Mutating a nanobody against a bacterial tetratricopeptide repeat protein

A glutamate sits on a helix of our target, a bacterial tetratricopeptide repeat protein, carrying its charge beside a patch of nonpolar side chains. What should a nanobody offer such a surface?

Target sequence: MQEGQIGNAIELYRDILADSPRNVKARNNLGVLYDELGHPELALEQFEAAEGIDPQNIEVLTNYGSALAVLARYGEAEQLLLRALAIEPDSVVARASVGILNFRRGAYAAAELELRWVCEQDRESARAFYYHGETLNRLGRFDEALVALERATVLEPKNSRAFYTLGHLYDRKHMIEEATLMYRQARNYSENKPHPNELTRGEVRGY

Starting nanobody: DVQLVESGGGLVQPGGSLRLSCAASESIFSINFMAWYRQGPGEQRELVAVIFADGSTKYADSVKGRFTISRDNAKNMVYLLMSNLRPEDTAVYYCNRLALDPWGQGTQVTVSS

Here is the predicted structure of the unmutated complex.
Amino acid sequence: MQEGQIGNAIELYRDILADSPRNVKARNNLGVLYDELGHPELALEQFEAAEGIDPQNIEVLTNYGSALAVLARYGEAEQLLLRALAIEPDSVVARASVGILNFRRGAYAAAELELRWVCEQDRESARAFYYHGETLNRLGRFDEALVALERATVLEPKNSRAFYTLGHLYDRKHMIEEATLMYRQARNYSENKPHPNELTRGEVRGY
Amino acid sequence: DVQLVESGGGLVQPGGSLRLSCAASESIFSINFMAWYRQGPGEQRELVAVIFADGSTKYADSVKGRFTISRDNAKNMVYLLMSNLRPEDTAVYYCNRLALDPWGQGTQVTVSS
């Protein structure tokens, strides 16, 4: 979705909330849109309000926790995700968010366990394979990382970060031609699409 | 673990053509990078061609215009069509998931000099 289309959607949800300020779905959707635009404080404001209205909403708890994890507020993120899992212990989305939280805070062994399970439950999740592969890379399980990241690029061909990590993995194997191919793929896709929401990424980030 | 078995090699004259086959033991639908490598006598193994899941391809400069990599996901096959063969194409050819261990036995291509 282009920024103009996101801006139009934001105005629609703000209009809905002006008339119906307790609409949890609208607040959750607005929070997600603020995350997509890189406005993390505005996103958290909406998720916090939605959580206050419906504290048992698993989608809100998961989105709120994921947003906090991106901001490195790991303890708060964990509390929200554990509440989501207390309601639905086998939520694939919530367990994926726990796995990604653990990856972000450097708990790679714990992240690998969660993300392995998520990948088994959802063989089509590009995001889960991506973070599982990145986790395996940090654990030094390089051939497993290659396989997981390769799967992520099948599921999401424009994931430039996955290709970049593949390039590094091939460099470690002294496979210069293969690494070069991966870096070119990473560069091609980074110029065409914003990377998944990373609050520390400014913006123009060349290869 | 996906097992890859190469076949189709043989002795050919310069200018000839040959089609190599790579049979996979499991579905290759979810594998992005299928590749052919070759290793001549006393040389290091070199990347010859790569085919991505989206059908796009990349070739070593030494074979561009002469070799064509393709894949048939329904049959779990990867192919290398080699044309206008030269003596310097003589090598053992390997199919691989872009340099992951283990490697197969390969298939010998010999172009008479």

Every structure and outcome here is a computed view of the interface, with nothing measured at the bench. Numbering runs sequentially along each chain, without an antibody scheme. The nanobody ends at 113, so all higher numbers belong to the target.

That glutamate is E150, and the nanobody meets it with N32 and F33 from its first binding loop, CDR1, and R97 from CDR3. Each variant is made from, and compared with, the best design so far, which we call the reference.

Variant 1. M34L changes a CDR1 methionine that has no lasting contact with the target. Is this variant a stronger binder than the reference? Prediction: yes, stronger, and M34L is carried forward. The leucine makes no lasting contact either, so the contacts do not explain the gain.

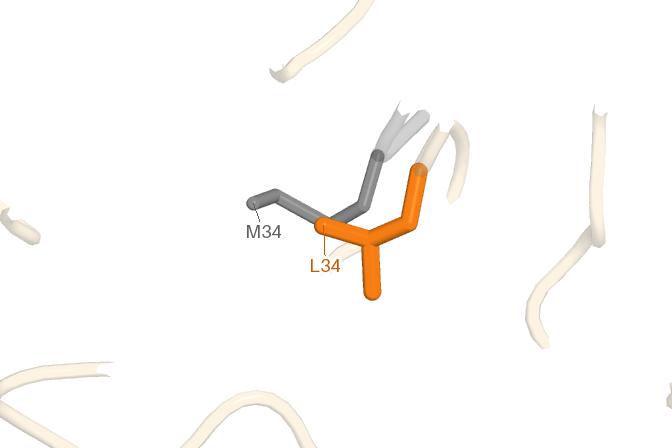
M34L, with no target residue near enough to draw; close-ups show old side chains in gray, new ones in orange and target residues in blue. These views use one predicted model apiece and draw its polar contacts as dashes; the text goes by what most predictions agree on, which may be fewer bonds.

Variant 2. R97D reverses the charge of the CDR3 arginine that forms a salt bridge with the target's E150. Tighter or looser binding? Prediction: much looser. No reliable placement emerges for the nanobody. The likely cause is that an attraction has given way to repulsion between two carboxylates.

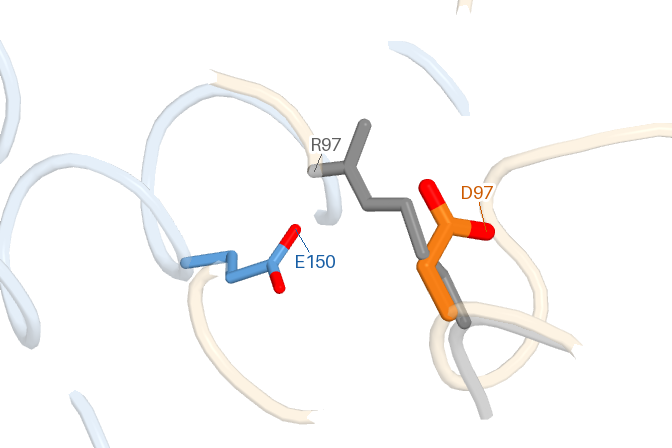
R97D beside target E150, with the variant superimposed on the earlier design's pose.

Variant 3. F52N puts a small amide in CDR2, where phenylalanine rests against the target's M182 and Q185. Would it hurt the nanobody's grip? Prediction: yes, it would weaken binding greatly. The arrangement of the complex becomes uncertain, probably because asparagine cannot replace the ring's broad nonpolar face.

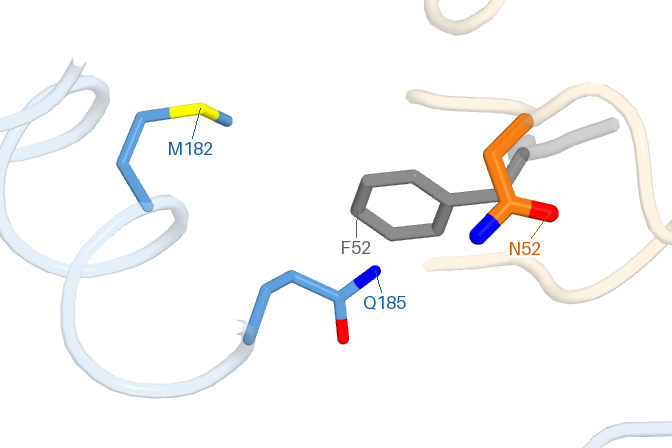
F52N with target residues M182 and Q185.

Variant 4. F52Q replaces the same ring on M182 and Q185 with a longer amide. We need a binder at least as good as the reference; does this one clear the bar? Prediction: no, it falls far short. Again there is no dependable binding mode. Extra reach brings no rescue, suggesting that this spot needs nonpolar or aromatic surface.

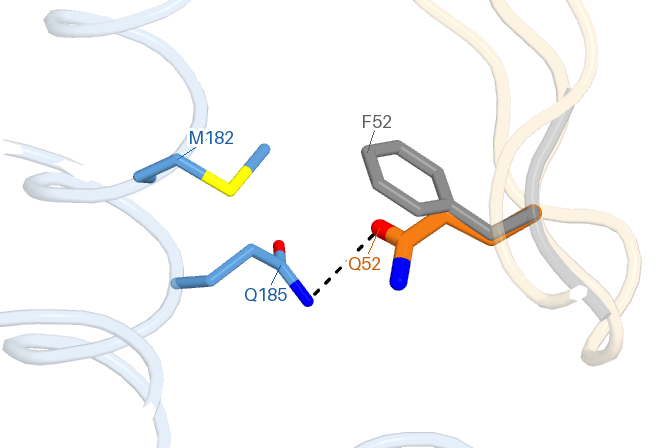
F52Q with target residues M182 and Q185.

Variant 5. S30Y enlarges a CDR1 serine that only grazes the target's R151 and V154. Is binding increased, decreased or unchanged? Prediction: increased, and S30Y joins the reference. Tyrosine lies against E124, R151 and L155 and hydrogen-bonds to E124, so it plausibly helps by covering surface that serine cannot reach. Elsewhere, one like-charge pairing replaces another: the nanobody's K58 leaves R184, while its D101 approaches D143.

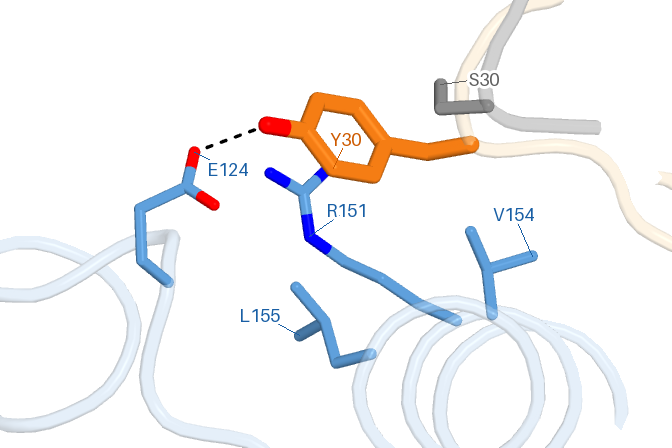
S30Y among target residues E124, R151, V154 and L155.

Variant 6. Y30E exchanges that tyrosine, in contact with E124, R151 and L155, for an acid. Does this variant bind more strongly than the reference? Prediction: no, more weakly. Glutamate lies along R151 and forms a salt bridge with it, but gives up E124 and L155. One charge pair apparently cannot repay the lost packing and hydrogen bond.

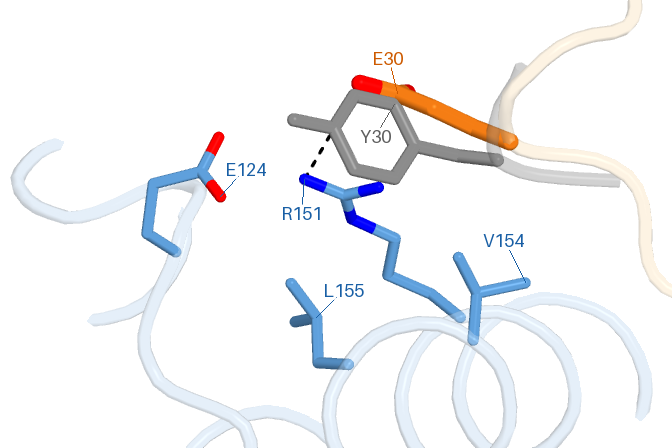
Y30E among target residues E124, R151, V154 and L155.

Variant 7. F33Y adds a hydroxyl to the CDR1 phenylalanine, which nestles among the target's E150, F163, L166 and M182 and makes a backbone hydrogen bond to E150. Does binding tighten or loosen? Prediction: it loosens sharply. The nanobody cannot be placed with confidence. Perhaps this largely nonpolar pocket has neither room nor a partner for the hydroxyl.

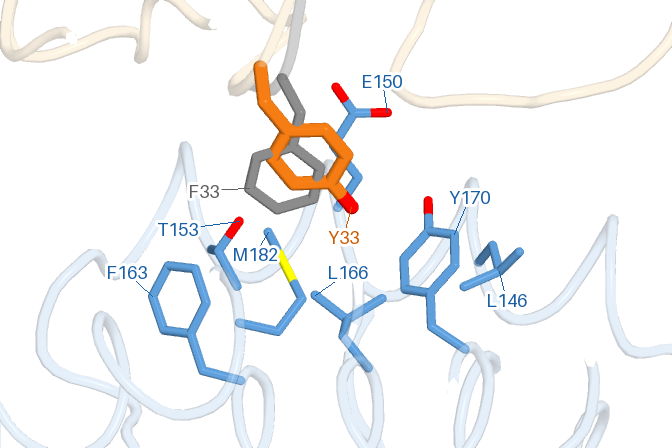
F33Y with surrounding target residues, including E150, F163, L166 and M182.

Variant 8. R97Y puts a neutral ring in place of the arginine paired with E150. Would the grip suffer? Prediction: yes, severely. Tyrosine finds no stable contact. The nanobody's F33 also loses its packing against E150, F163 and L166 and meets E178 instead, while F52 gains contact with M182 and D54 bonds to Y189. The salt bridge may therefore help seat CDR1 as well.

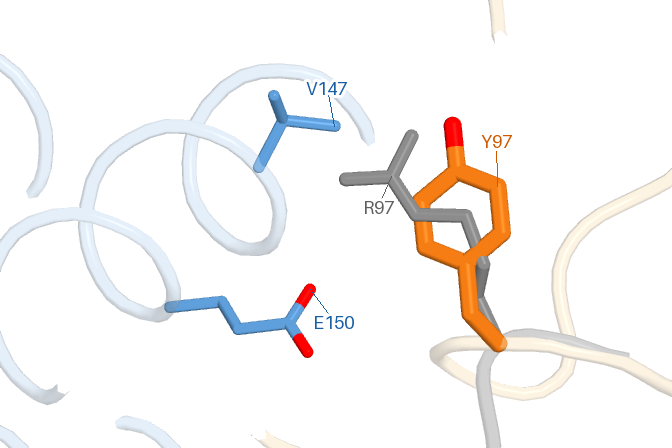
R97Y near target residues V147 and E150.

Variant 9. D54F changes a CDR2 aspartate with no consistent target contact, and R97G removes the side chain that bridges to E150. Does the pair at least match the reference? Prediction: no, it falls well below it. No trustworthy complex emerges. The other mutations at 97 make the lost salt bridge a suspect, but we cannot separate the two effects.

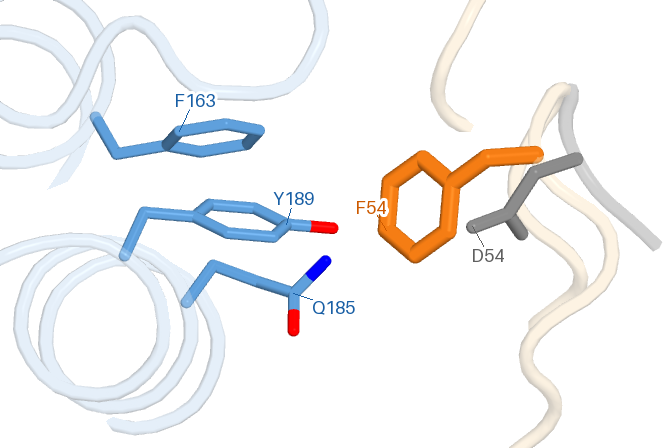
D54F near target F163, Q185 and Y189, with the variant superimposed on the earlier design's pose.

Variant 10. F29L and F33V shrink two CDR1 rings, the first brushing V154 and the second filling the pocket beside E150. Does binding rise, fall or hold? Prediction: it falls steeply. L29 has no lasting contact, V33 only skims E150, and the nanobody's L100 and D101 part from D143. An underfilled pocket is a reasonable explanation, though F29L may contribute.

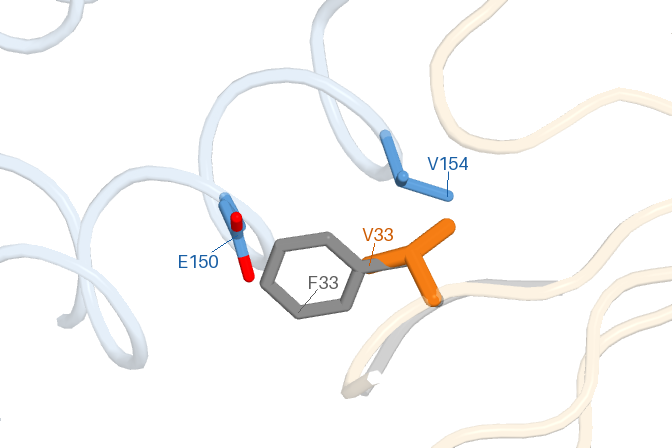
F33V near target E150 and V154, with the old binder superimposed on the new pose.

Variant 11. K58P replaces a CDR2 lysine resting on the target's L181, and A99G trims a CDR3 alanine touching M175. Is this a stronger binder than the reference? Prediction: yes, stronger, and both mutations are kept. Proline retains L181, while glycine only brushes K173 and M175. The nanobody's F52 gains contact with M182, and D54 hydrogen-bonds to Y189. CDR2 seems to settle better, but neither mutation can claim the credit alone.

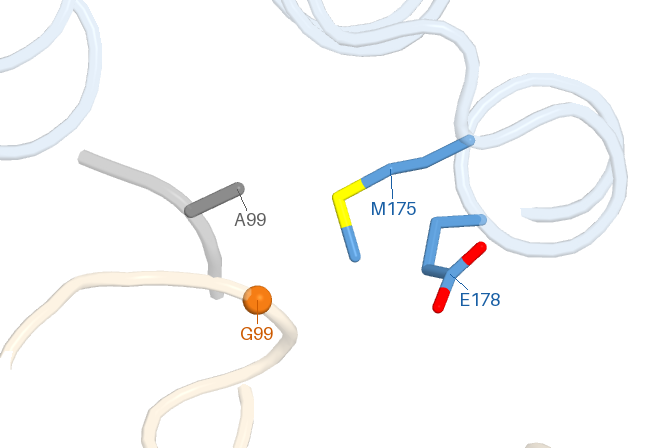
A99G near target residues M175 and E178.

Variant 12. D54L removes the aspartate now bonded to Y189, and G99W puts a large ring where glycine skims K173 and M175. Tighter or looser? Prediction: far looser. Leucine touches P157 instead of Y189, and tryptophan lies against L146, Y170 and M175. The lost hydrogen bond, awkward bulk at 99, or both may outweigh that new packing.

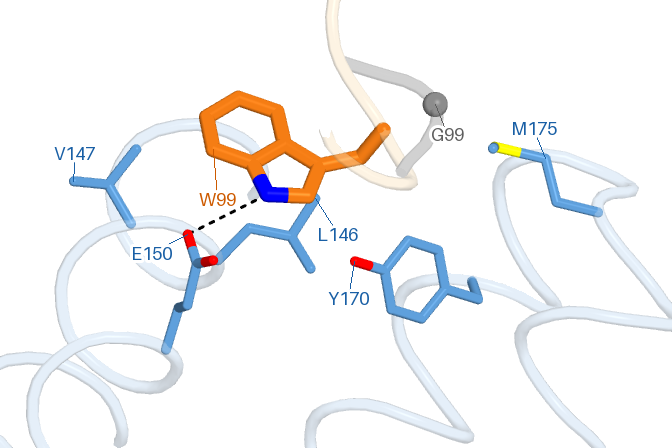
G99W with target residues including L146, Y170 and M175.

Variant 13. Y30R replaces the tyrosine on E124, R151 and L155, and G99R replaces the glycine near K173 and M175. Would two arginines hurt the grip? Prediction: yes, they would weaken it. R30 forms a salt bridge with E124 but lies against the positive R151. R99 pairs with E178 and touches M175. Meanwhile, the nanobody's N32, F33 and Y37 lose packing on V154, F163 and E178, respectively, which may cost more than the salt bridges earn.

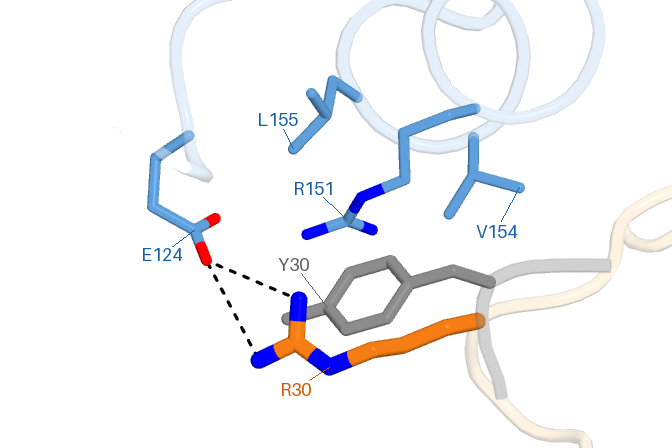
Y30R among target residues E124, R151, V154 and L155.

Variant 14. F29Y alters the ring that brushes V154, and F33L alters the ring among E150, F163, L166 and M182. Is the result at least as good as the reference? Prediction: no, it falls short. Y29 still just reaches V154. L33 keeps E150 and M182 and adds Y170, but misses F163 and L166, and the nanobody's D54 loses its bond to Y189. Poorer filling of the pocket is plausible, although F29Y is not ruled out.

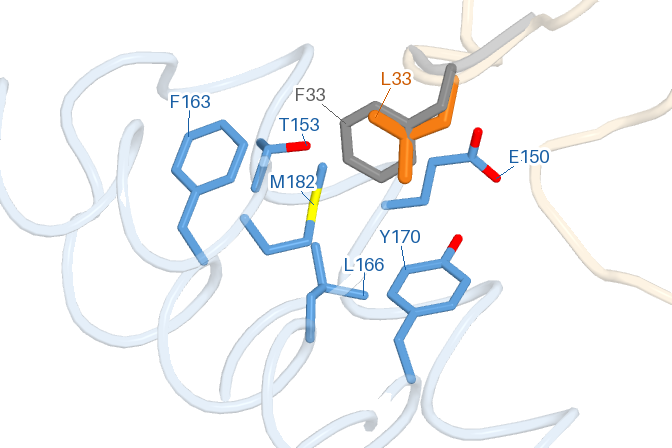
F33L with target residues including E150, F163, L166, Y170 and M182.

Variant 15. Y30P removes the CDR1 ring on E124, R151 and L155, while F33D swaps the pocket's phenylalanine for an acid. Is binding increased, decreased or unchanged? Prediction: greatly decreased. The nanobody has no convincing position on the target. Both rings are gone, proline may distort the loop, and aspartate probably repels E150.

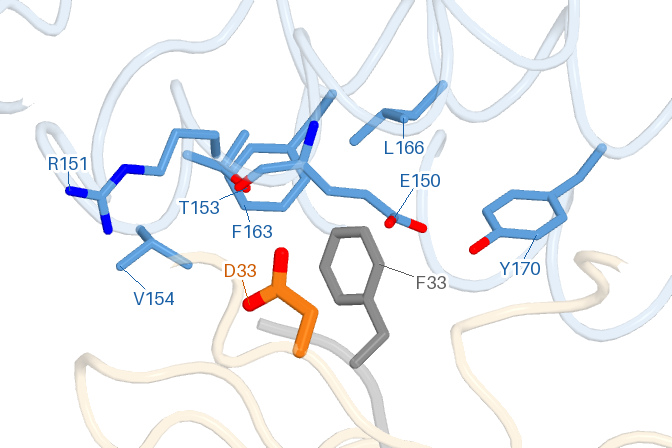
F33D with target residues including E150, R151, F163 and L166.

Variant 16. F33Q alone puts a flexible amide in place of the ring among E150, F163, L166 and M182. Is this variant stronger than the reference? Prediction: no, weaker. Glutamine preserves the backbone bond to E150 and packing with E150 and M182, but loses F163 and L166, and the neighbouring N32 no longer packs against E150. The ring's nonpolar contacts appear to matter even when the backbone bond survives.

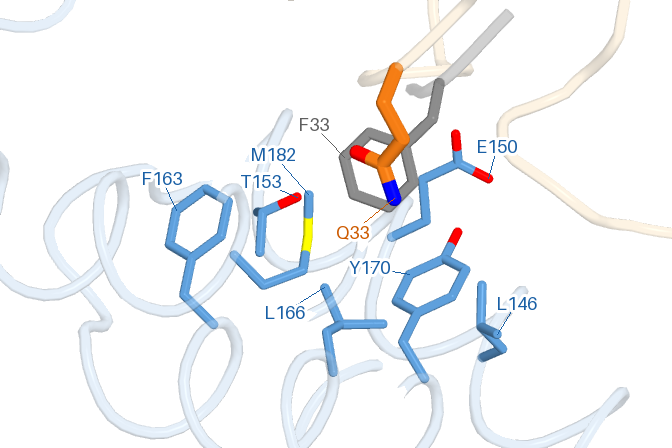
F33Q with target residues including E150, F163, L166 and M182.

The best design overall is variant 11, which carries S30Y, M34L, K58P and A99G. Its interface is modelled with confidence, and it is predicted to bind far better than the starting nanobody.

Final sequence: DVQLVESGGGLVQPGGSLRLSCAASESIFYINFLAWYRQGPGEQRELVAVIFADGSTPYADSVKGRFTISRDNAKNMVYLLMSNLRPEDTAVYYCNRLGLDPWGQGTQVTVSS

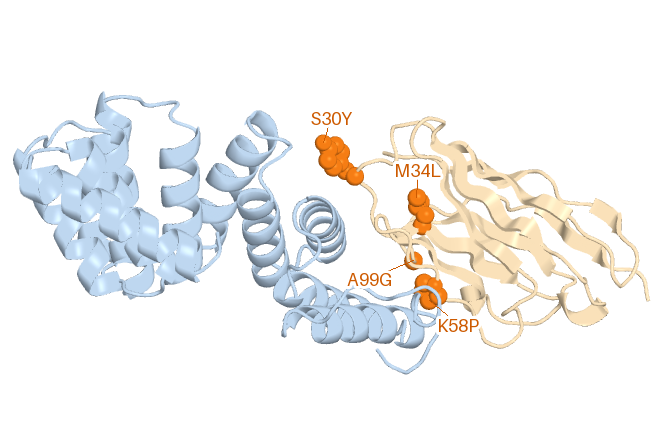
The whole final complex, with the target in pale blue, the nanobody in pale orange and side chains that differ from the start as orange spheres.

So what does this target want? The predictions favor a nanobody built around the target's E150, with arginine at 97 to pair with its charge and phenylalanine at 33 to reach F163, L166 and M182 beside it. They also favor phenylalanine at 52 against M182 and Q185, and tyrosine at 30 across E124, R151 and L155. Leucine at 34 helps without an evident contact, and proline at 58 with glycine at 99 is favored as a pair, accompanied by a hydrogen bond from D54 to Y189. The nanobody's N32, Y37 and L98 supply further modelled hydrogen bonds, though no variant tests them.

The predictions argue against removing the positive charge at 97, putting amides at 52, or replacing F33, even with tyrosine. Bulky residues at 99 are doubtful, though seen only alongside other mutations. Above all, they discourage trading well-seated aromatic packing for a new salt bridge.